User: The target is a serine/threonine-protein kinase from Passeriformes, possibly just one domain of it.

Target sequence: ASLDRFSARLSTCSPSRPVPAVPPARAEKPPLEQLYREGPLLGSGGFGSVYSGTRLADGAPVRDGNGALVPLELALLWMVSRPGSRGVVRLLDWFEVPEGFALVMERPERCQDLWYFLDERQFLMEPVARGLFRQVLEAVRHCSSCGVLHRDIKAENVLVDLATGEAKLIDFGCGTILQDTFYTQMSGTPEYSPPEWILFGCYHGQPATIWSLGILLYELVCGHLPFHTKEDIVRGQLCFPARVSQECQHLIRWCLCMDPTDRPSLEDLFEHSWLQEPCLAQETAEMDPCAQ

Starting minibinder: MSRRKLTSRELLDIVERASREFAENGARMSEAELRRWKRDAFILMRELREARDDLEVKAIAQEKLKALYRAILEQRYAVRKR

The predicted pose of the binder on its target:
Amino acid sequence: ASLDRFSARLSTCSPSRPVPAVPPARAEKPPLEQLYREGPLLGSGGFGSVYSGTRLADGAPVRDGNGALVPLELALLWMVSRPGSRGVVRLLDWFEVPEGFALVMERPERCQDLWYFLDERQFLMEPVARGLFRQVLEAVRHCSSCGVLHRDIKAENVLVDLATGEAKLIDFGCGTILQDTFYTQMSGTPEYSPPEWILFGCYHGQPATIWSLGILLYELVCGHLPFHTKEDIVRGQLCFPARVSQECQHLIRWCLCMDPTDRPSLEDLFEHSWLQEPCLAQETAEMDPCAQ
Amino acid sequence: MSRRKLTSRELLDIVERASREFAENGARMSEAELRRWKRDAFILMRELREARDDLEVKAIAQEKLKALYRAILEQRYAVRKR
């Protein structure tokens, strides 16, 4: 398989961090199909299948993921949902089913992943990119505060609410427990992989996450990925269209420093001059492609 | 380092000498020294990736350099924890 998606053993947690508790055993409840109506398939792969759905009690839109889910992903979703964040998909419910688990998550009624959002627009003007990027940074900060490392930050894993402009981080299937020491196993998307992984087979969680955020920001403002091969990543050559501001270029180059210790912290990103500039309000009712 | 391309054997010799020096002295190195060692490991690995003269020796050198790099990271963590 081209992606090695597997159960991360909880034994990969730092000894100084508590093992995450699974949700407590729950009282008998009605089966999934008595509480939710399943709709069309949203996606499938080695991680299982994800469906659109509706909660019967109040009509709320949900996402229903099932298949070969593992206890770690359930634990990670539980951790980031207590307390929740507007920028991270919230786990609403879960069920044990014959083939594993079914997870029920919130879903914006009118939504599109950021990859398709970008593809329709070719690239994003900086005020729009700034608004979405800031929300992703807030989501990443939330995950870190909950002890969770996502490991697959990319446009496909950011869900945009087309009515409000809100962004939500999805798909914790590649994630793991955040630790202070380096990792020797990598999951996620090859084009977003940091050079230290390619060169040495190890990485620290935060600097690798910052690298992937740099890749994401580049893609949003330039309209394409900066690197396609392992050799491109190791070379680190960046080219920018003239329309991309010097402040944005600086931020991207900083995130994409070859040496992971030279990359910014999350707090450095929030304080960077590019993120201090005004952005288009994410709270507007709709993000219209024709208005970009 | 030399501007001339080094052979896989020469690179392996450099990695082995560096590994012995780090094993002997790494615990006493400052944060600044450890940062320089980390940067040098990146440079050396990029040279190793370009070597084509002896793939078996190259692979050995790469594995030893990965181990050295991890030891450098562990020592930097220990210094930071103090």
């Amino acid at each position: 398989a081209s992606l090695d998606r597997f159960s991360a053993r909880l034994s990969t947690c730092s000894p100084s961090r508590p093992v995450p508790a699974v949700p407590p055993a729950r009282a008998e409840k009605p089966p999934l199909e008595q509480l939710y109506r399943e709709g069309p398939l949203l996606g499938s792969g080695g991680f299982g299948s994800v469906y659109s759905g509706t909660r019967l009690a109040d009509g709320a839109p949900v996402r229903d993921g099932n298949g070969a889910l593992v206890p770690l992903e359930l634990a990670l979703l539980w951790m980031v949902s207590r307390p929740g964040s507007r920028g991270v998909v919230r786990l609403l419910d879960w069920f044990e089913v014959p083939e594993g688990f079914a997870l029920v998550m919130e879903r914006p009624e009118r939504c599109q992943d950021l990859w398709y959002f970008l593809d329709e627009r070719q690239f994003l003007m900086e005020p729009v990119a700034r608004g979405l990027f800031r929300q992703v940074l807030e989501a990443v900060r939330h995950c870190s505060s909950c002890g969770v490392l996502h490991r697959d930050i990319k446009a496909e894993n950011v869900l945009v609410d087309l009515a409000t402009g809100e962004a939500k981080l999805i798909d914790f299937g590649c994630g793991t427990i955040l630790q202070d020491t380096f990792y020797t196993q990598m999951s996620g998307t090859p084009e977003y992989s940091p050079p230290e992984w390619i060169l040495f087979g190890c990485y620290h969680g935060q600097p690798a996450t910052i690298w992937s955020l740099g890749i994401l920001l580049y893609e949003l403002v330039c309209g394409h990925l900066p690197f396609h091969t392992k050799e491109d990543i190791v070379r680190g050559q960046l080219c920018f269209p003239a329309r991309v501001s010097q402040e944005c270029q600086h931020l991207i180059r900083w995130c994409l420093c070859m040496d992971p210790t030279d990359r910014p912290s999350l707090e450095d990103l929030f304080e960077h001059s590019w993120l201090q500039e005004p952005c288009l309000a994410q709270e507007t009712a709709e993000m219209d492609p024709c208005a970009q | 380092m030399s501007r001339r391309k080094l052979t896989s054997r020469e690179l392996l010799d450099i990695v082995e000498r560096a590994s012995r020096e780090f094993a002997e002295n790494g615990a006493r190195m400052s944060e600044a020294e450890l940062r320089r060692w980390k940067r040098d490991a990146f440079i050396l690995m990029r040279e190793l990736r370009e070597a084509r003269d002896d793939l078996e020796v190259k692979a050995i050198a790469q594995e030893k350099l990965k181990a050295l790099y991890r030891a450098i990271l562990e020592q930097r963590y220990a210094v930071r924890k103090r």

All structures and effects on binding here come from computed models of the complex, not from measurements.

With the start as the reference, how does a design with the binder swaps F42V, K66S and R70L fare?

Advisor: F42, on binder helix 2, lies against the target's E196, L199, F200, M258 and P260. On helix 3, K66 touches target F200, while R70 touches target F182 and hydrogen-bonds to the G201 backbone. The design scores far below the reference and has no reliable predicted pose. Shrinking three contacting side chains at once probably removes too much interface.

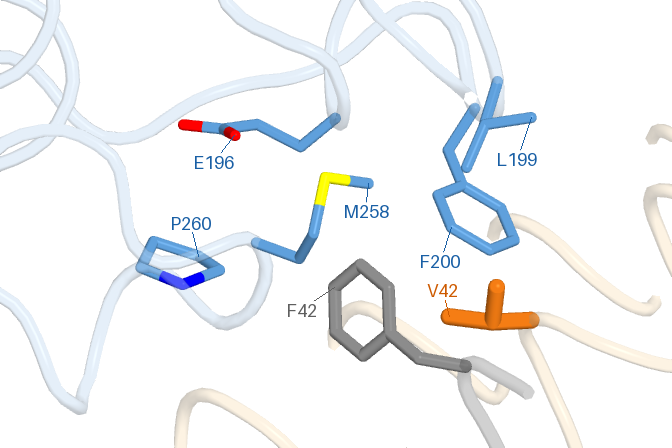
F42V is shown with the old side chain in gray, the new one in orange, and target E196, L199, F200, M258 and P260 in blue. Only one of the repeated predictions is pictured each time, with dashes for its possible hydrogen bonds; the description keeps to bonds found in a majority of the models.

User: What about A41V, R46P and L65Y?

Advisor: On helix 2, A41 meets target F200 and R46 meets target V234; L65, on helix 3, only grazes F200. This design also scores far below the reference, and its placement is uncertain. Proline may disrupt helix 2, though the two bulkier replacements could contribute.

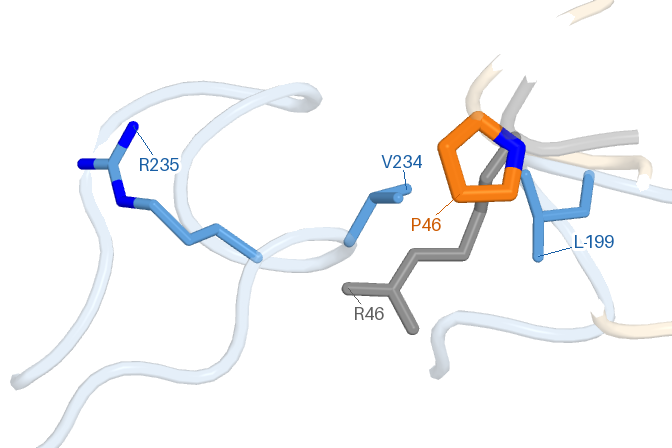
R46P is overlaid on the reference pose near target L199, V234 and R235.

User: And F42D with R76P?

Advisor: F42 covers the largely nonpolar patch around target F200, and R76, on helix 3, rests against target T261. The pair scores far below the reference, with no dependable pose. A negative charge near target E196 and a proline within a helix are both plausible causes.

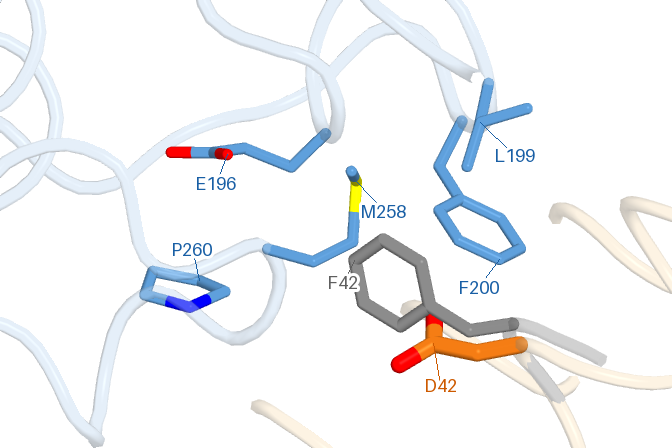
F42D is superimposed on the reference pose with target E196, L199, F200, M258 and P260.

User: What does F42I do alone?

Advisor: It replaces the ring that spans target E196, L199, F200, M258 and P260. The design scores above the start and becomes the reference. I42 contacts target F200 and D259, binder R46 now reaches target M258, and binder A41 eases away from F200. Isoleucine may keep enough hydrophobic bulk while letting the helix settle more comfortably.

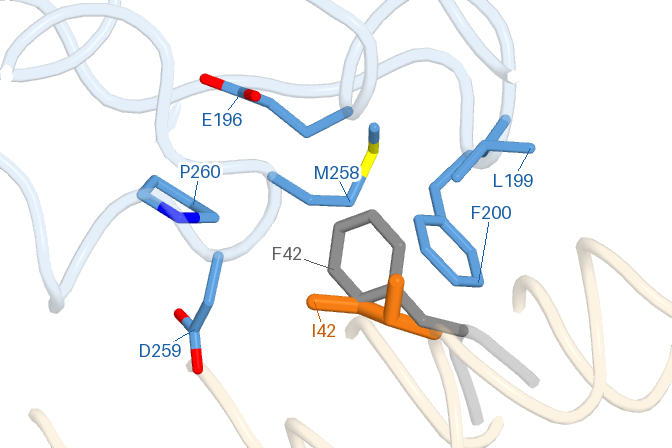
F42I appears among target E196, L199, F200, M258, D259 and P260.

User: How does A41T compare?

Advisor: A41 now only brushes target F200. The swap scores about level with the reference and is not kept. T41 makes similarly faint contact, which suggests room for a small polar group but little to gain from it alone.

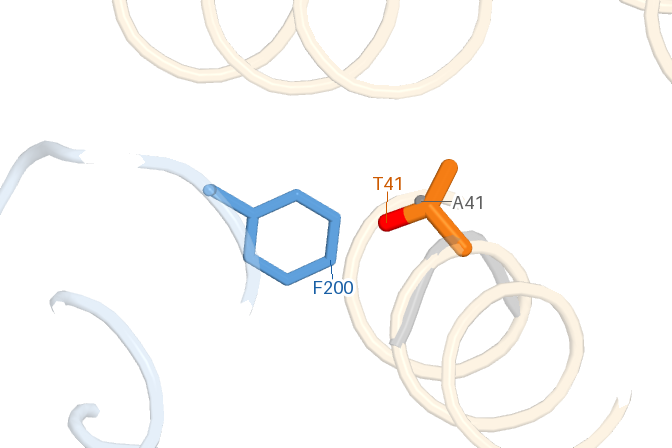
A41T is shown beside target F200.

User: What happens with K66R and E74R?

Advisor: K66 lies along target F200, and E74, also on helix 3, along target F182. The result is roughly a tie, so the reference stays. Both arginines keep those contacts, and R66 adds a hydrogen bond to the target's L199 backbone. Since the charge reversal is tolerated, position 74 may contribute mainly through its side-chain carbons.

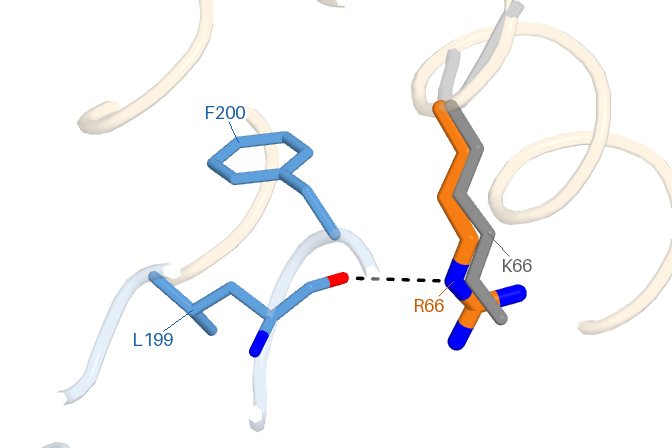
K66R is drawn with target L199 and F200.

User: How about R39Q and R49M, both on helix 2?

Advisor: R39 forms salt bridges with target D259 and D262; R49 forms one with target E231 and touches L199. Together the swaps score below the reference and are dropped. Q39 scarcely reaches D259, while M49 sits against target L199 and V234. Lost charge pairing is a likely cost, though this design cannot show which position matters more.

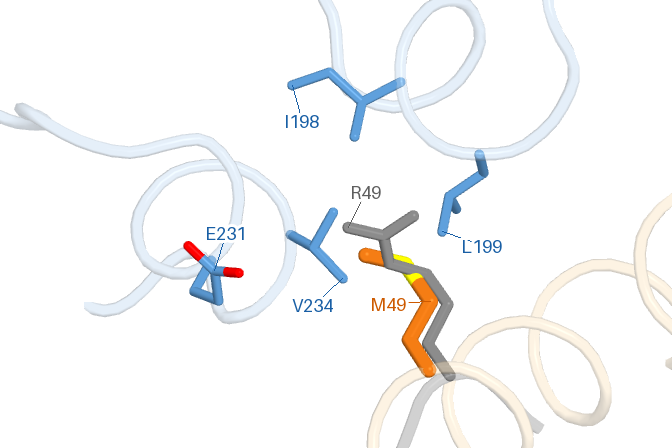
R49M appears with target I198, L199, E231 and V234.

User: And R39K, R49Y and K66W?

Advisor: R39 pairs with target D259 and D262, R49 contacts target L199 and E231, and K66 leans on target F200. This combination scores far below the reference, and no pose is trustworthy enough to read contacts from. Two new aromatic rings may crowd the interface, and lysine may span two acids less well than arginine.

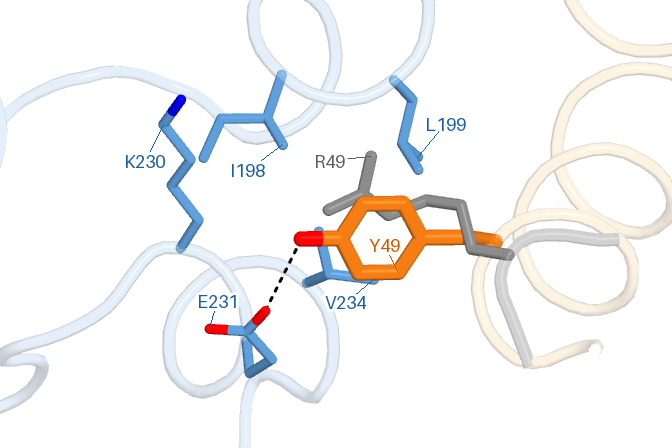
R49Y is shown with target I198, L199, K230, E231 and V234.

User: What about K38Q with R49V?

Advisor: K38, on helix 2, makes a salt bridge to target D259 and a hydrogen bond to T261. R49 again meets target L199 and E231. Scoring above the reference, this design replaces it, so both swaps join F42I. Q38 only skims target D259, P260 and T261, and V49 skims L199. Binder R35 gains contact with T261, while binder R46 loses contact with L199. The two salt bridges appear dispensable, but the lighter contacts do not readily explain the gain.

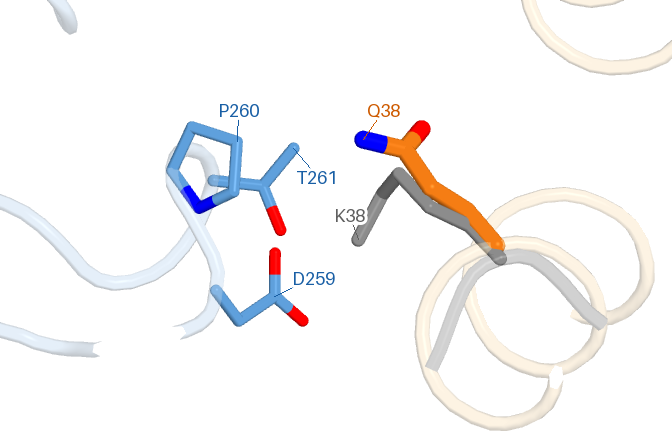
K38Q is drawn beside target D259, P260 and T261.

User: How does R35V fare?

Advisor: R35, on helix 2, hydrogen-bonds to the side chain and backbone of target T261 and forms a salt bridge with D262. The design scores on a par with the reference, which stays. V35 still touches T261, and binder Q38 and R76 gain hydrogen bonds to it, perhaps compensating for the arginine.

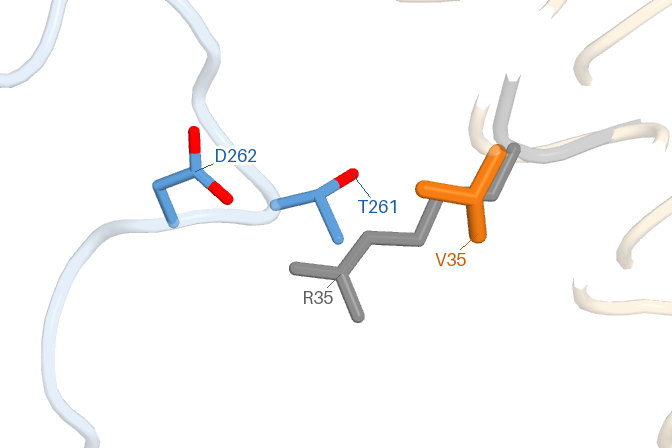
R35V appears with target T261 and D262.

User: What do R52Y, Y69W and E74M do together?

Advisor: R52 sits in a binder loop with no consistent target contact. On helix 3, Y69 rests on target F200 and C202, and E74 on target F182. The trio scores far below the reference. Y52 stays off the target, M74 keeps F182, and W69 keeps F200 but loses C202. Binder R35 also loses a hydrogen bond to target T261. The larger tryptophan may fit poorly, although its effect is not isolated.

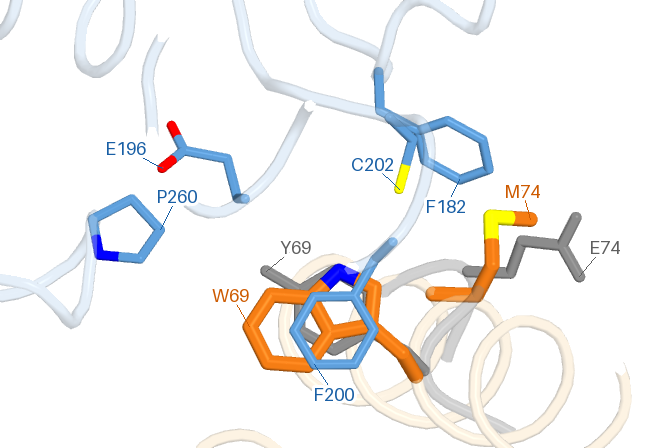
Y69W and E74M are shown with target F182, E196, F200, C202 and P260.

User: And R35S?

Advisor: This removes the same arginine from target T261 and D262. It scores about even with the reference and is not adopted. S35 makes no lasting contact with the target, so R35's bonds seem to add little to predicted binding.

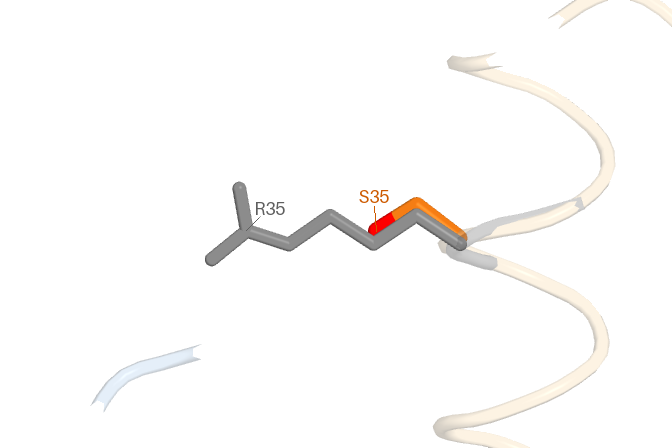
R35S is shown with the reference binder overlaid on the new pose and no target residue near enough to draw.

User: What about R35K, R39K and I42A?

Advisor: R35 engages target T261 and D262, R39 pairs with target D259 and D262, and I42 touches target F200 and D259. The design scores far below the reference. Both lysines pair with D262, but K39 touches D259 without a salt bridge, and A42 retains only F200. Binder R46 loses its hydrogen bond to the target's R235 backbone. Because position 35 tolerates valine and serine, the swaps at 39 and 42 are the likelier causes.

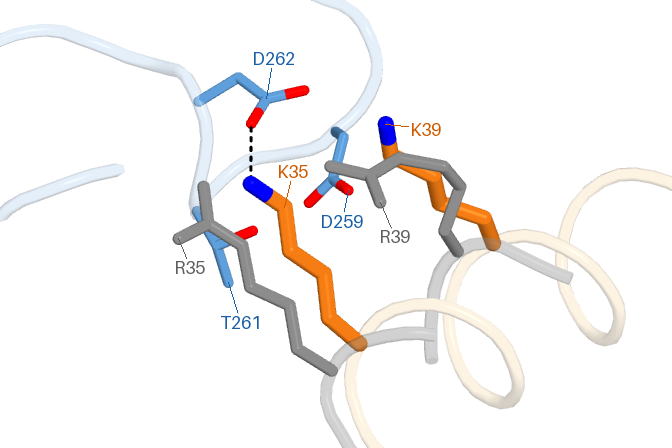
R35K and R39K are drawn with target D259, T261 and D262.

User: How do A41T, L65M and Y77H compare?

Advisor: A41 and L65 both graze target F200, while Y77, on helix 3, contacts target D180 and T181. This design scores above the reference, and all three swaps carry forward. T41 now rests against F200, M65 remains marginal, and H77 keeps only T181. Binder Q38 gains hydrogen bonds to target D259 and T261, and binder R76 gains one to T261 as R35 loses one. A41T alone was neutral earlier, so the gain may come from the other swaps or from a combined shift in fit.

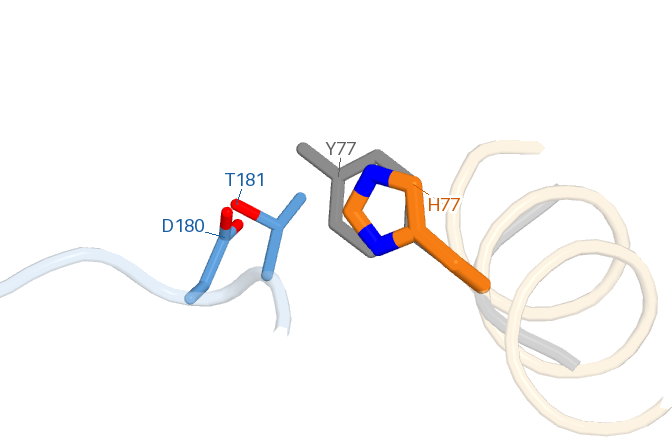
Y77H appears beside target D180 and T181.

User: What happens with K66Y, Y69E and R70N?

Advisor: K66 contacts target F200, and Y69 contacts target F200 and C202. R70 lies on target F182 and hydrogen-bonds to the F200 and G201 backbone. The design scores far below the reference, with no credible pose. Glutamate probably suits this nonpolar surface poorly, and asparagine may be too short to replace arginine's bonds, but the three effects cannot be separated.

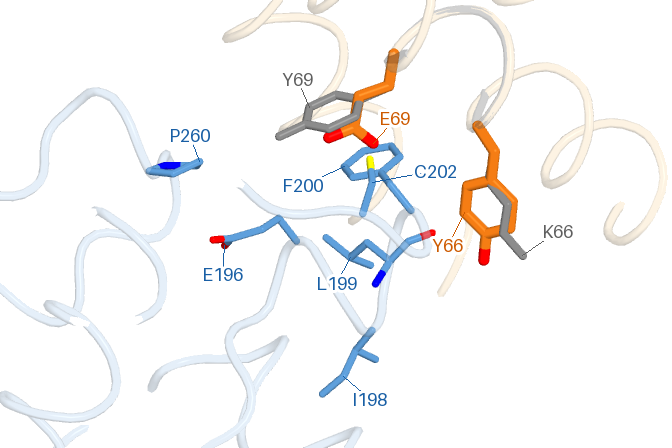
Y69E and K66Y are overlaid on the reference pose near target E196, I198, L199, F200, C202 and P260.

User: Which design is best overall?

Advisor: The one carrying K38Q, A41T, F42I, R49V, L65M and Y77H. It scores far above the start, and its interface is confidently predicted.

Final sequence: MSRRKLTSRELLDIVERASREFAENGARMSEAELRRWQRDTIILMRELVEARDDLEVKAIAQEKMKALYRAILEQRHAVRKR

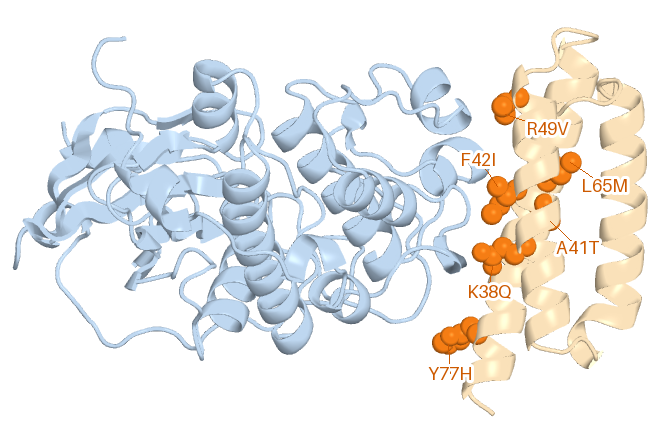
The whole final complex shows the target in pale blue, the binder in pale orange, and side chains that differ from the start as orange spheres.

User: What does this target want from a binder?

Advisor: The predictions favor nonpolar contact around target L199 and F200, supplied by binder T41, I42, M45 and V49 on helix 2 and K66 and Y69 on helix 3. Isoleucine over phenylalanine at 42 is the only gain traced to a single swap. Binder R70, L73 and E74 cover target F182 with long or hydrophobic side chains.

Around that core, the favored design has arginines at 46 and 70 bonding to the target backbone, and Q38 and R76 bonding to target T261. Binder R39 looks worth keeping, since every design replacing it scores lower, though it is never changed alone and its salt bridges are not evident in the final model. Position 35 is permissive, and arginine is tolerated at 66 and 74.

The predictions disfavor designs with proline in the contacting helices, small or acidic residues at 42, aromatic rings at 66, or tryptophan or glutamate at 69. Each of those cautions rests on designs with more than one swap.